# Designing a minibinder against RNA 2',3'-cyclic phosphodiesterase

Target, RNA 2',3'-cyclic phosphodiesterase from Pseudomonadota: MKCFIGLPAAPSVINKLVDAQDRALSFDAGARPVPKENFHLTLAFIGEIEPDKARLIAQLLPLTTDFNGKSWLIDNSGLFIRPQVAWVGGSASPEIEHLARESREILDRLHISYDKGRFKPHITILRKSHLAEPVIQHPFEWPILRPRIFESRLNSDGRREYVPL

Starting binder: MTDEEKRRRIIRLRRRLARLDPGLTVVEQRDERGELYGVMRFGLVFLDGSRPQGLPDDDQDPATMPEEEVARHARAFLARHAAARRRRAA

In silico complex, binder last:
């Protein structure tokens, strides 16, 4: 099963992320919006993994630090140029970096391989994007929820979904 | 490549990009291992050539890639930005 560890989007930010998407699309009409149910922040990307190992990760993630009441200020935007991914984000968050480190420590302890690419906390809003303008007009707080392990799979309609385990 | 070498490359890139447009720069970033890398920025838009986790591309860091390749990406962005600005003004 294809998995990643991530932070889900709190209900309070969904409409703010949709507003950012709509603003970006107004000058980037060929881009593809991320469905609102798919908004997330990846902490560690794993890829293909045995279901038993995914369940072990799910059992250990509740032991990560609980930052209830903390948030990350979303005040900037950008493009990952080669994959053509438009995103929103903020300045470094000690809390999110701490959760990413704890996620990698769990994976290391379980001897589970994961993507060694740079940890760049972001929320993807568009794919196939040529983003050329900032999209955050009014900065907003991203509530730091508990990490979950998600399965990335195609549903019966052929659309990508992220299912918490 | 050492941090010192990367910083020297970033300084040269900043000068070159500013000649293309005064709003262009390269900011220094550090990853979770403390490794220095560069990200191009135009005003409030980050133009990140690095490969973050979970994305398929093998990415390029402005601090280590050829300057001409960075300049090519900068020119392509400036063209898109000018077009987007005209669309907004309309």
């Amino acid at each position: 099963m294809k998995c990643f560890i991530g932070l889900p989007a709190a209900p309070s930010v969904i409409n703010k992320l949709v507003d950012a998407q709509d603003r970006a699309l107004s000058f980037d009409a060929g881009a593809r919006p991320v469905p609102k149910e798919n908004f997330h922040l990846t902490l560690a990307f794993i890829g293909e993994i045995e279901p038993d190992k995914a369940r072990l990760i799910a059992q250990l993630l509740p032991l990560t630090t609980d930052f209830n009441g903390k948030s990350w200020l979303i005040d900037n935007s950008g493009l990952f140029i080669r994959p053509q991914v438009a995103w929103v984000g903020g300045s470094a968050s000690p809390e999110i970096e701490h959760l990413a480190r704890e996620s990698r420590e769990i994976l290391d302890r379980l001897h589970i391989s994961y993507d060694k690419g740079r940890f760049k906390p972001h929320i993807t809003i568009l794919r196939k994007s040529h983003l050329a303008e900032p999209v955050i007009q009014h900065p907003f707080e991203w509530p730091i929820l508990r990490p979950r392990i998600f399965e990335s799979r195609l549903n019966s309609d052929g659309r990508r979904e992220y299912v918490p385990l | 490549m050492t941090d010192e070498e990367k910083r020297r490359r970033i300084i040269r890139l900043r000068r070159r990009l500013a000649r293309l447009d005064p709003g262009l720069t390269v900011v220094e970033q550090r990853d979770e291992r403390g490794e220095l890398y560069g990200v191009m920025r135009f005003g409030l838009v980050f133009l990140d050539g690095s490969r973050p986790q979970g994305l398929p591309d093998d990415d390029q860091d402005p601090a280590t890639m050829p300057e001409e390749e960075v300049a090519r990406h900068a020119r392509a962005f400036l063209a898109r930005h000018a077009a987007a600005r005209r669309r907004r003004a309309a």

All structures and outcomes here are computed predictions, untested by experiment.

## Step 1: L47F and D57Q

Problem: The binder's strand residue Leu47 rests against target Ile81, and its loop residue Asp57 against Arg82. Is predicted binding lost with L47F and D57Q together?

Solution: Yes, it declines sharply, and no reliable bound structure emerges. Either the bulkier ring or the lost negative charge near Arg82 could be responsible. The starting binder remains the parent sequence, the best design so far.

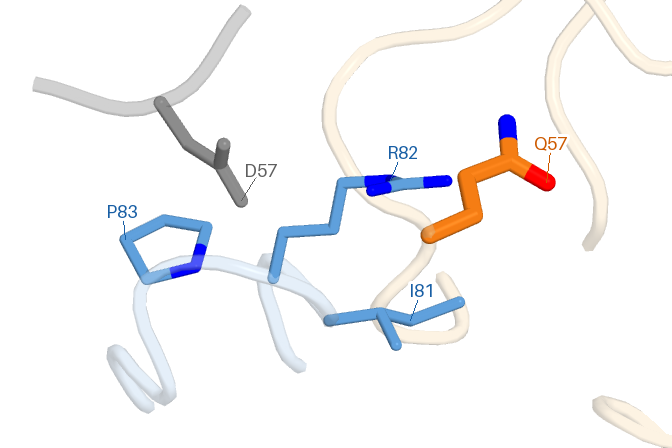
D57Q overlaid on the parent's pose near target Ile81, Arg82 and Pro83, with the old side chain gray, the new one orange and target residues blue. In every panel, a dashed line is a polar contact in that particular model; the text counts only contacts that most of the models share.

## Step 2: G49L

Problem: Binder Gly49, in a loop, only grazes target Ile81. Relative to the parent sequence, is the G49L variant predicted to bind more tightly or more loosely?

Solution: More tightly. Leu49 packs against Ile81, probably covering hydrophobic surface that glycine leaves open, although binder Pro52 and Leu55 lose touch with target Lys120 and Phe80, respectively. G49L joins the parent sequence.

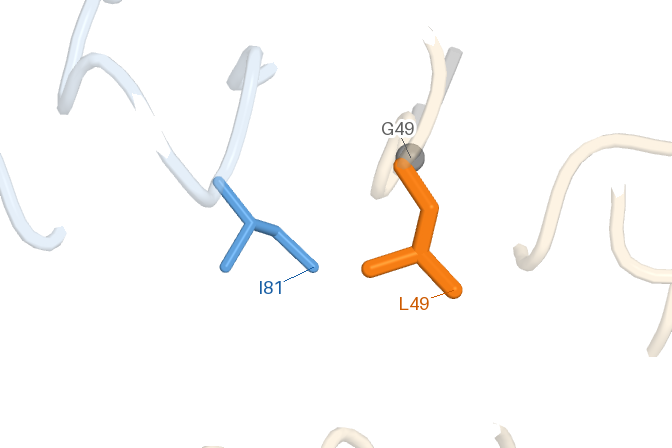
G49L beside target Ile81.

## Step 3: F46Y

Problem: Binder Phe46 lies against target Asn76 and Trp87, while its strand forms backbone hydrogen bonds with Ser77 and Leu79. After F46Y, does the modelled binder attach better?

Solution: No, about as before. Tyr46 keeps all these contacts, suggesting that the ring does the work and the hydroxyl adds little. Phe46 stays.

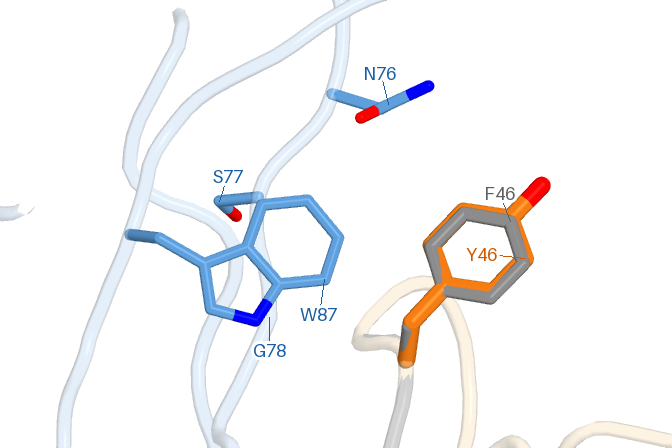
F46Y with target Asn76, Ser77, Gly78 and Trp87.

## Step 4: Y37D

Problem: Tyr37, on a binder strand, leans on target Arg118 and Lys120. Is Y37D predicted to be a gain-of-affinity mutation?

Solution: No, predicted affinity falls steeply, with no dependable pose. Although aspartate complements both positive charges, it probably cannot replace a broad ring lying against these long side chains. Tyr37 stays.

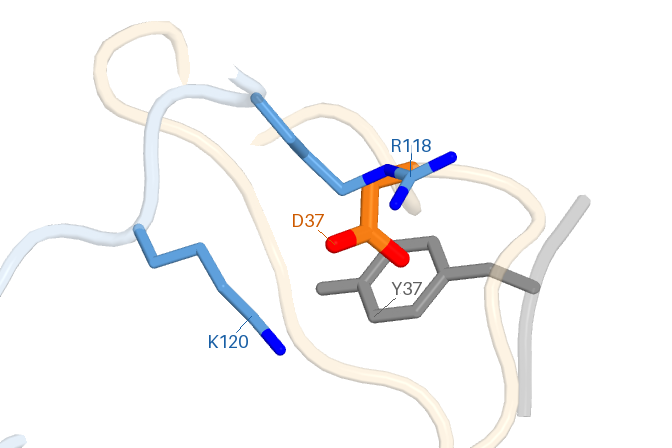
Y37D superimposed on the parent's pose near target Arg118 and Lys120.

## Step 5: Q53G

Problem: Binder loop residue Gln53 touches target Asp115 and Gly117 and hydrogen-bonds to the backbone of Phe45 and Gly117. What is the expected affinity change for Q53G?

Solution: None to speak of. Gly53 merely brushes Asp115, and binder Arg51 loses its salt bridge to that residue. New contacts, including a salt bridge from binder Asp59 to target Lys120, may compensate. The glutamine seems dispensable, but the parent sequence is unchanged.

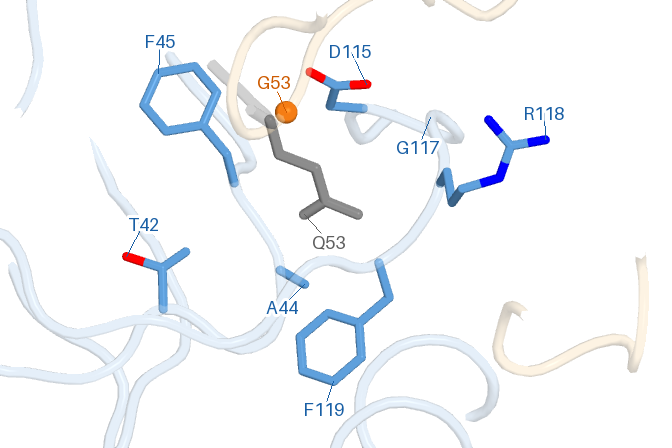
Q53G near target Phe45, Asp115 and Gly117.

## Step 6: V45L

Problem: Binder strand residue Val45 nestles against target Ala132, Glu133 and Pro134. Is predicted binding lost with V45L?

Solution: Yes, it declines severely, leaving no credible complex. Leucine is longer and favors strands less than valine does, so it may crowd the site or disturb the neighboring backbone pairing. Val45 stays.

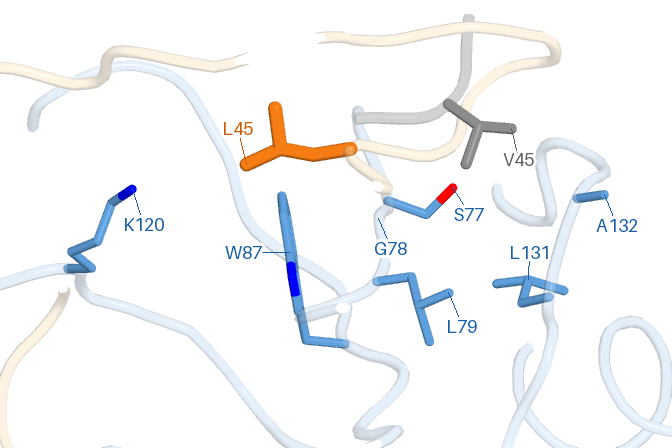
V45L placed on the parent's pose near target Gly78, Leu131 and Ala132.

## Step 7: R33L

Problem: Binder loop residue Arg33 hydrogen-bonds to the backbone of target Lys116. Is the R33L variant a tighter or a looser binder in the prediction?

Solution: Looser. Leu33 finds no lasting contact, and binder Asp31 stops packing against target Arg118. Leucine's side chain cannot donate a hydrogen bond, which likely costs this loop an anchor despite some new contacts elsewhere. Arg33 stays.

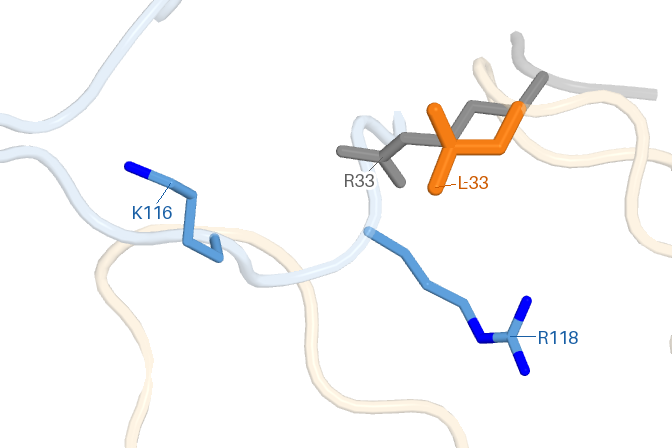
R33L near target Lys116 and Arg118.

## Step 8: F46I

Problem: The ring of binder Phe46 contacts both Asn76 and Trp87 of the target. After F46I, is the binder predicted to attach better?

Solution: No, far less well. Ile46 retains the backbone hydrogen bonds and touches Trp87, but no longer reaches Asn76. Since tyrosine is tolerated, the site appears to need a flat aromatic ring. The mutation is dropped.

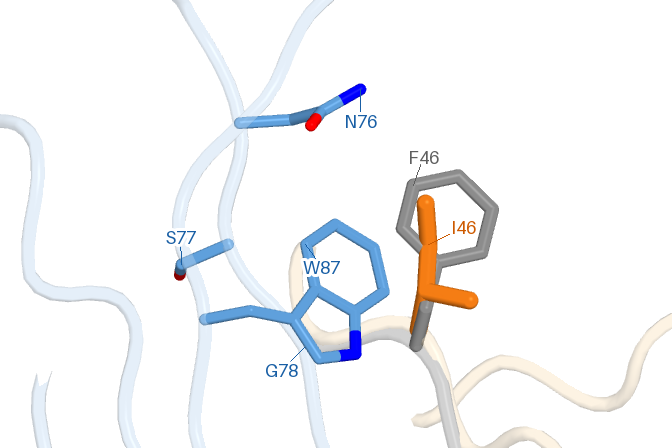
F46I with target Asn76, Ser77, Gly78 and Trp87.

## Step 9: Q53P

Problem: Binder Gln53 still contacts target Asp115, Gly117 and the backbone of Phe45. Is Q53P a gain-of-affinity mutation in the model?

Solution: Yes, predicted affinity improves. Pro53 packs against target Phe45, and binder Glu35 gains a salt bridge with target Arg118. Glycine also removes the glutamine side chain without this benefit, so proline's nonpolar ring or its stiffening of the loop is the likely advantage. Q53P is carried forward.

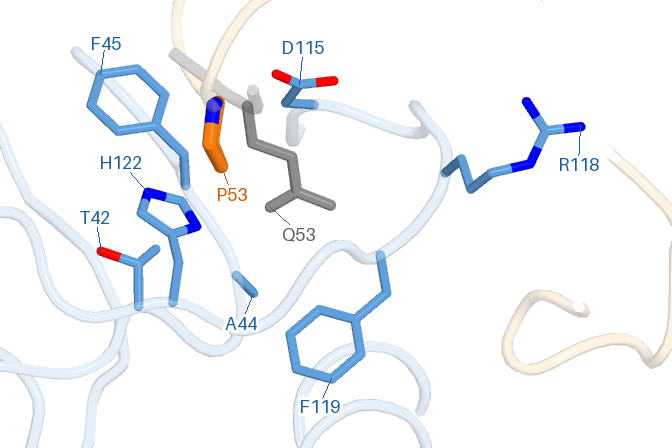
Q53P near target Thr42, Phe45 and His122.

## Step 10: R80S and R88Q

Problem: On a binder helix, Arg80 packs against and hydrogen-bonds to target His130, while Arg88 hydrogen-bonds to the backbone of Phe27. What affinity change is expected for R80S with R88Q?

Solution: Essentially none. Ser80 keeps a hydrogen bond to His130, and Gln88 bonds to the backbone of target Ser26 instead. Neutral polar groups apparently suffice here. Neither mutation is kept.

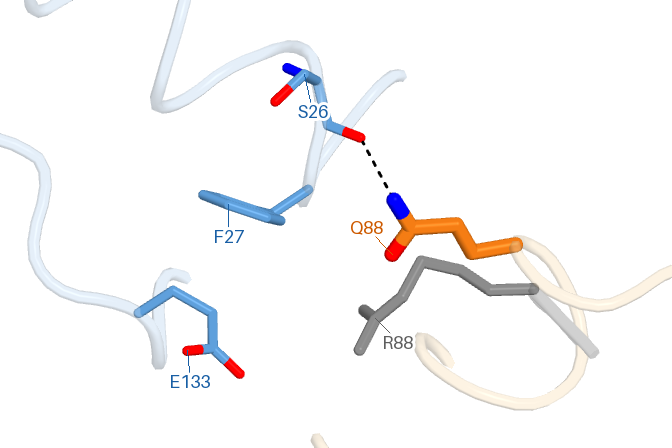
R88Q near target Ser26, Phe27 and Glu133.

## Step 11: E32M

Problem: Binder loop residue Glu32 touches target Glu97 and Phe119, forms a salt bridge with Arg104 and hydrogen-bonds to the Phe119 backbone. Is predicted binding lost with E32M?

Solution: Yes, it drops heavily, and the model finds no trustworthy pose. Methionine offers similar reach but lacks the carboxylate, so those polar links probably help secure the loop. Glu32 stays.

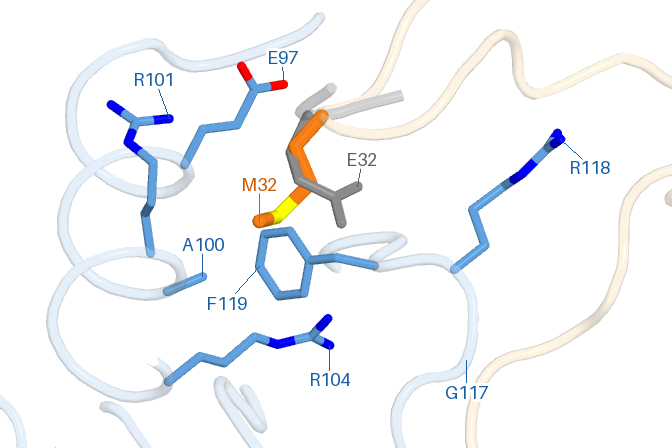
E32M overlaid on the parent's pose near target Glu97, Arg104 and Phe119.

## Step 12: D48N and L55F

Problem: Binder strand residue Asp48 pairs through its backbone with target Leu79 and Ile81, touches Phe80 and forms a salt bridge with Lys120. Binder loop residue Leu55 skims target Pro83 and Asp115. With D48N and L55F, is predicted binding tighter or looser?

Solution: Tighter. Asn48 keeps the backbone pairing, gives up the salt bridge, packs against Leu79, Phe80 and Trp87, and hydrogen-bonds to Trp87. Phe55 settles against Arg82 and Pro83. Better packing plausibly outweighs the lost salt bridges, which include binder Glu32's to Arg104 and Glu35's to Arg118. Neither mutation is tested alone, so their shares are unknown. Both enter the parent sequence.

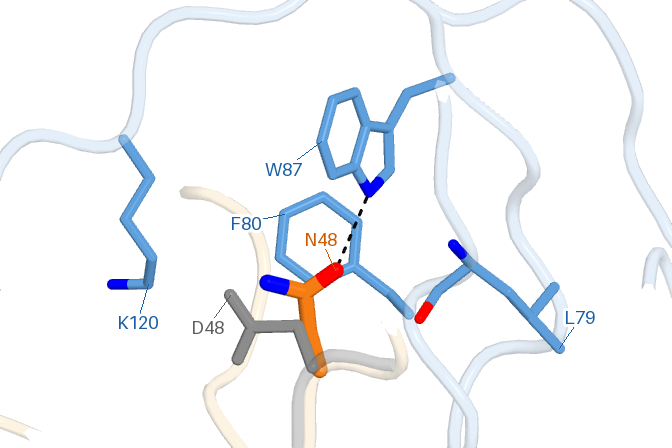
D48N among target Leu79, Phe80, Trp87 and Lys120.

## Step 13: R80Q

Problem: Binder helix residue Arg80 rests on target His130. After R80Q, does the modelled binder attach better?

Solution: No, much as before. Gln80 also rests on His130. As with serine earlier, the positive charge seems unnecessary. The parent sequence keeps Arg80.

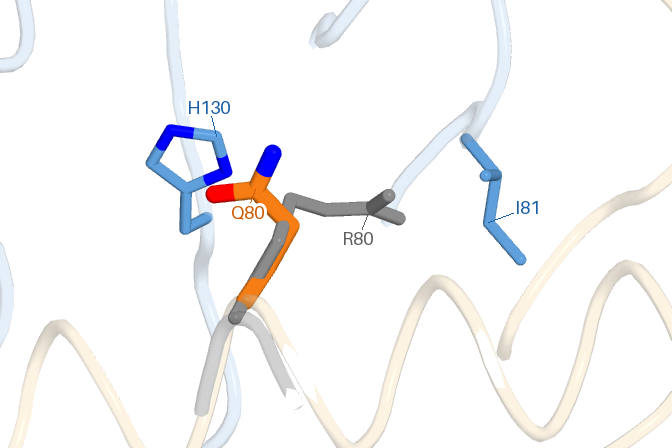
R80Q near target Ile81 and His130.

## Step 14: F42M and D59M

Problem: Binder strand residue Phe42 touches target Ala132, and binder loop residue Asp59 forms a salt bridge with target Lys120. Do F42M and D59M together raise predicted affinity?

Solution: No, they reduce it greatly. Neither methionine holds a stable target contact, and binder Arg51 loses its salt bridge with target Asp115. The missing ring, the missing charge or both could explain the fall. Both mutations are dropped.

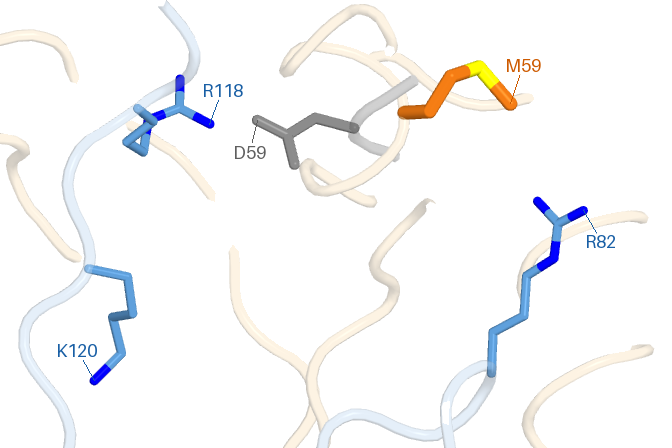
D59M near target Arg82, Arg118 and Lys120.

## Step 15: F46L

Problem: Binder Phe46 still sits against target Asn76 and Trp87, backbone-paired with Ser77 and Leu79. What is the expected affinity change for F46L?

Solution: A large decrease, with no convincing bound arrangement. Leucine and isoleucine both fare badly where tyrosine holds up, strengthening the inference that this site needs an aromatic ring. Phe46 stays.

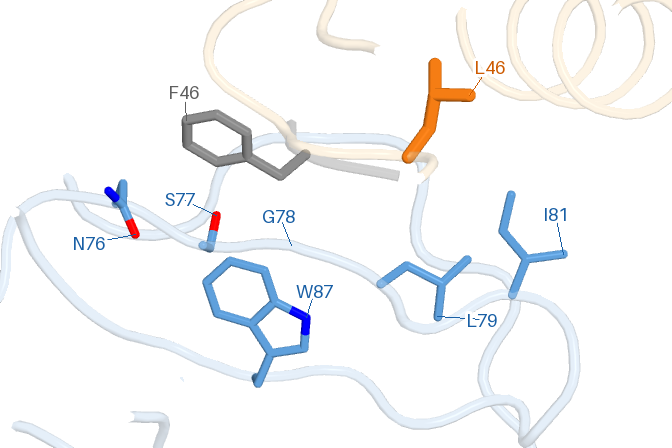
F46L superimposed on the parent's pose near target Asn76, Leu79 and Trp87.

## The resulting design

The best design carries D48N, G49L, Q53P and L55F. It is predicted to bind far better than the starting binder, with a confidently modelled interface.

Final binder: MTDEEKRRRIIRLRRRLARLDPGLTVVEQRDERGELYGVMRFGLVFLNLSRPPGFPDDDQDPATMPEEEVARHARAFLARHAAARRRRAA

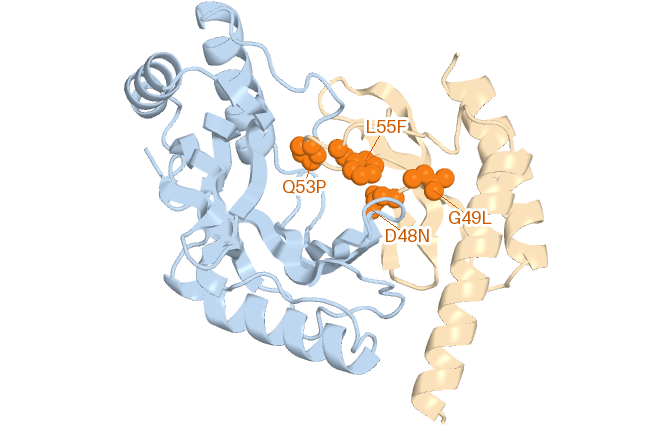
The whole final complex, with the target pale blue, the binder pale orange and side chains that differ from the start as orange spheres.

## What this target wants from a binder

The predictions favor a binder strand, positions 45 to 48, that pairs with the target backbone at Ser77, Leu79 and Ile81. It does best with compact valine at 45 and phenylalanine or tyrosine at 46, against target Asn76 and Trp87.

In the following loop, they favor leucine over glycine at 49 and proline at 53, although contacts shift: in the final model, Leu49 bonds through its backbone to target Arg82, and Pro53 packs against Thr42 and His122. Asn48 by target Trp87 and Phe55 by Arg82 and Pro83 are favored as a pair.

Near target Lys116 to Lys120, the models prefer the binder's polar Glu32 and Arg33 and aromatic Tyr37. Binder helix positions 80 and 88 tolerate the neutral polar replacements tried.

The predictions argue against aliphatic residues at 46, leucine at 45, aspartate at 37 and nonpolar replacements at 32 or 33. They also disfavor L47F with D57Q and F42M with D59M; each pair removes an acid near target Arg82 or Lys120, though the cause is not isolated.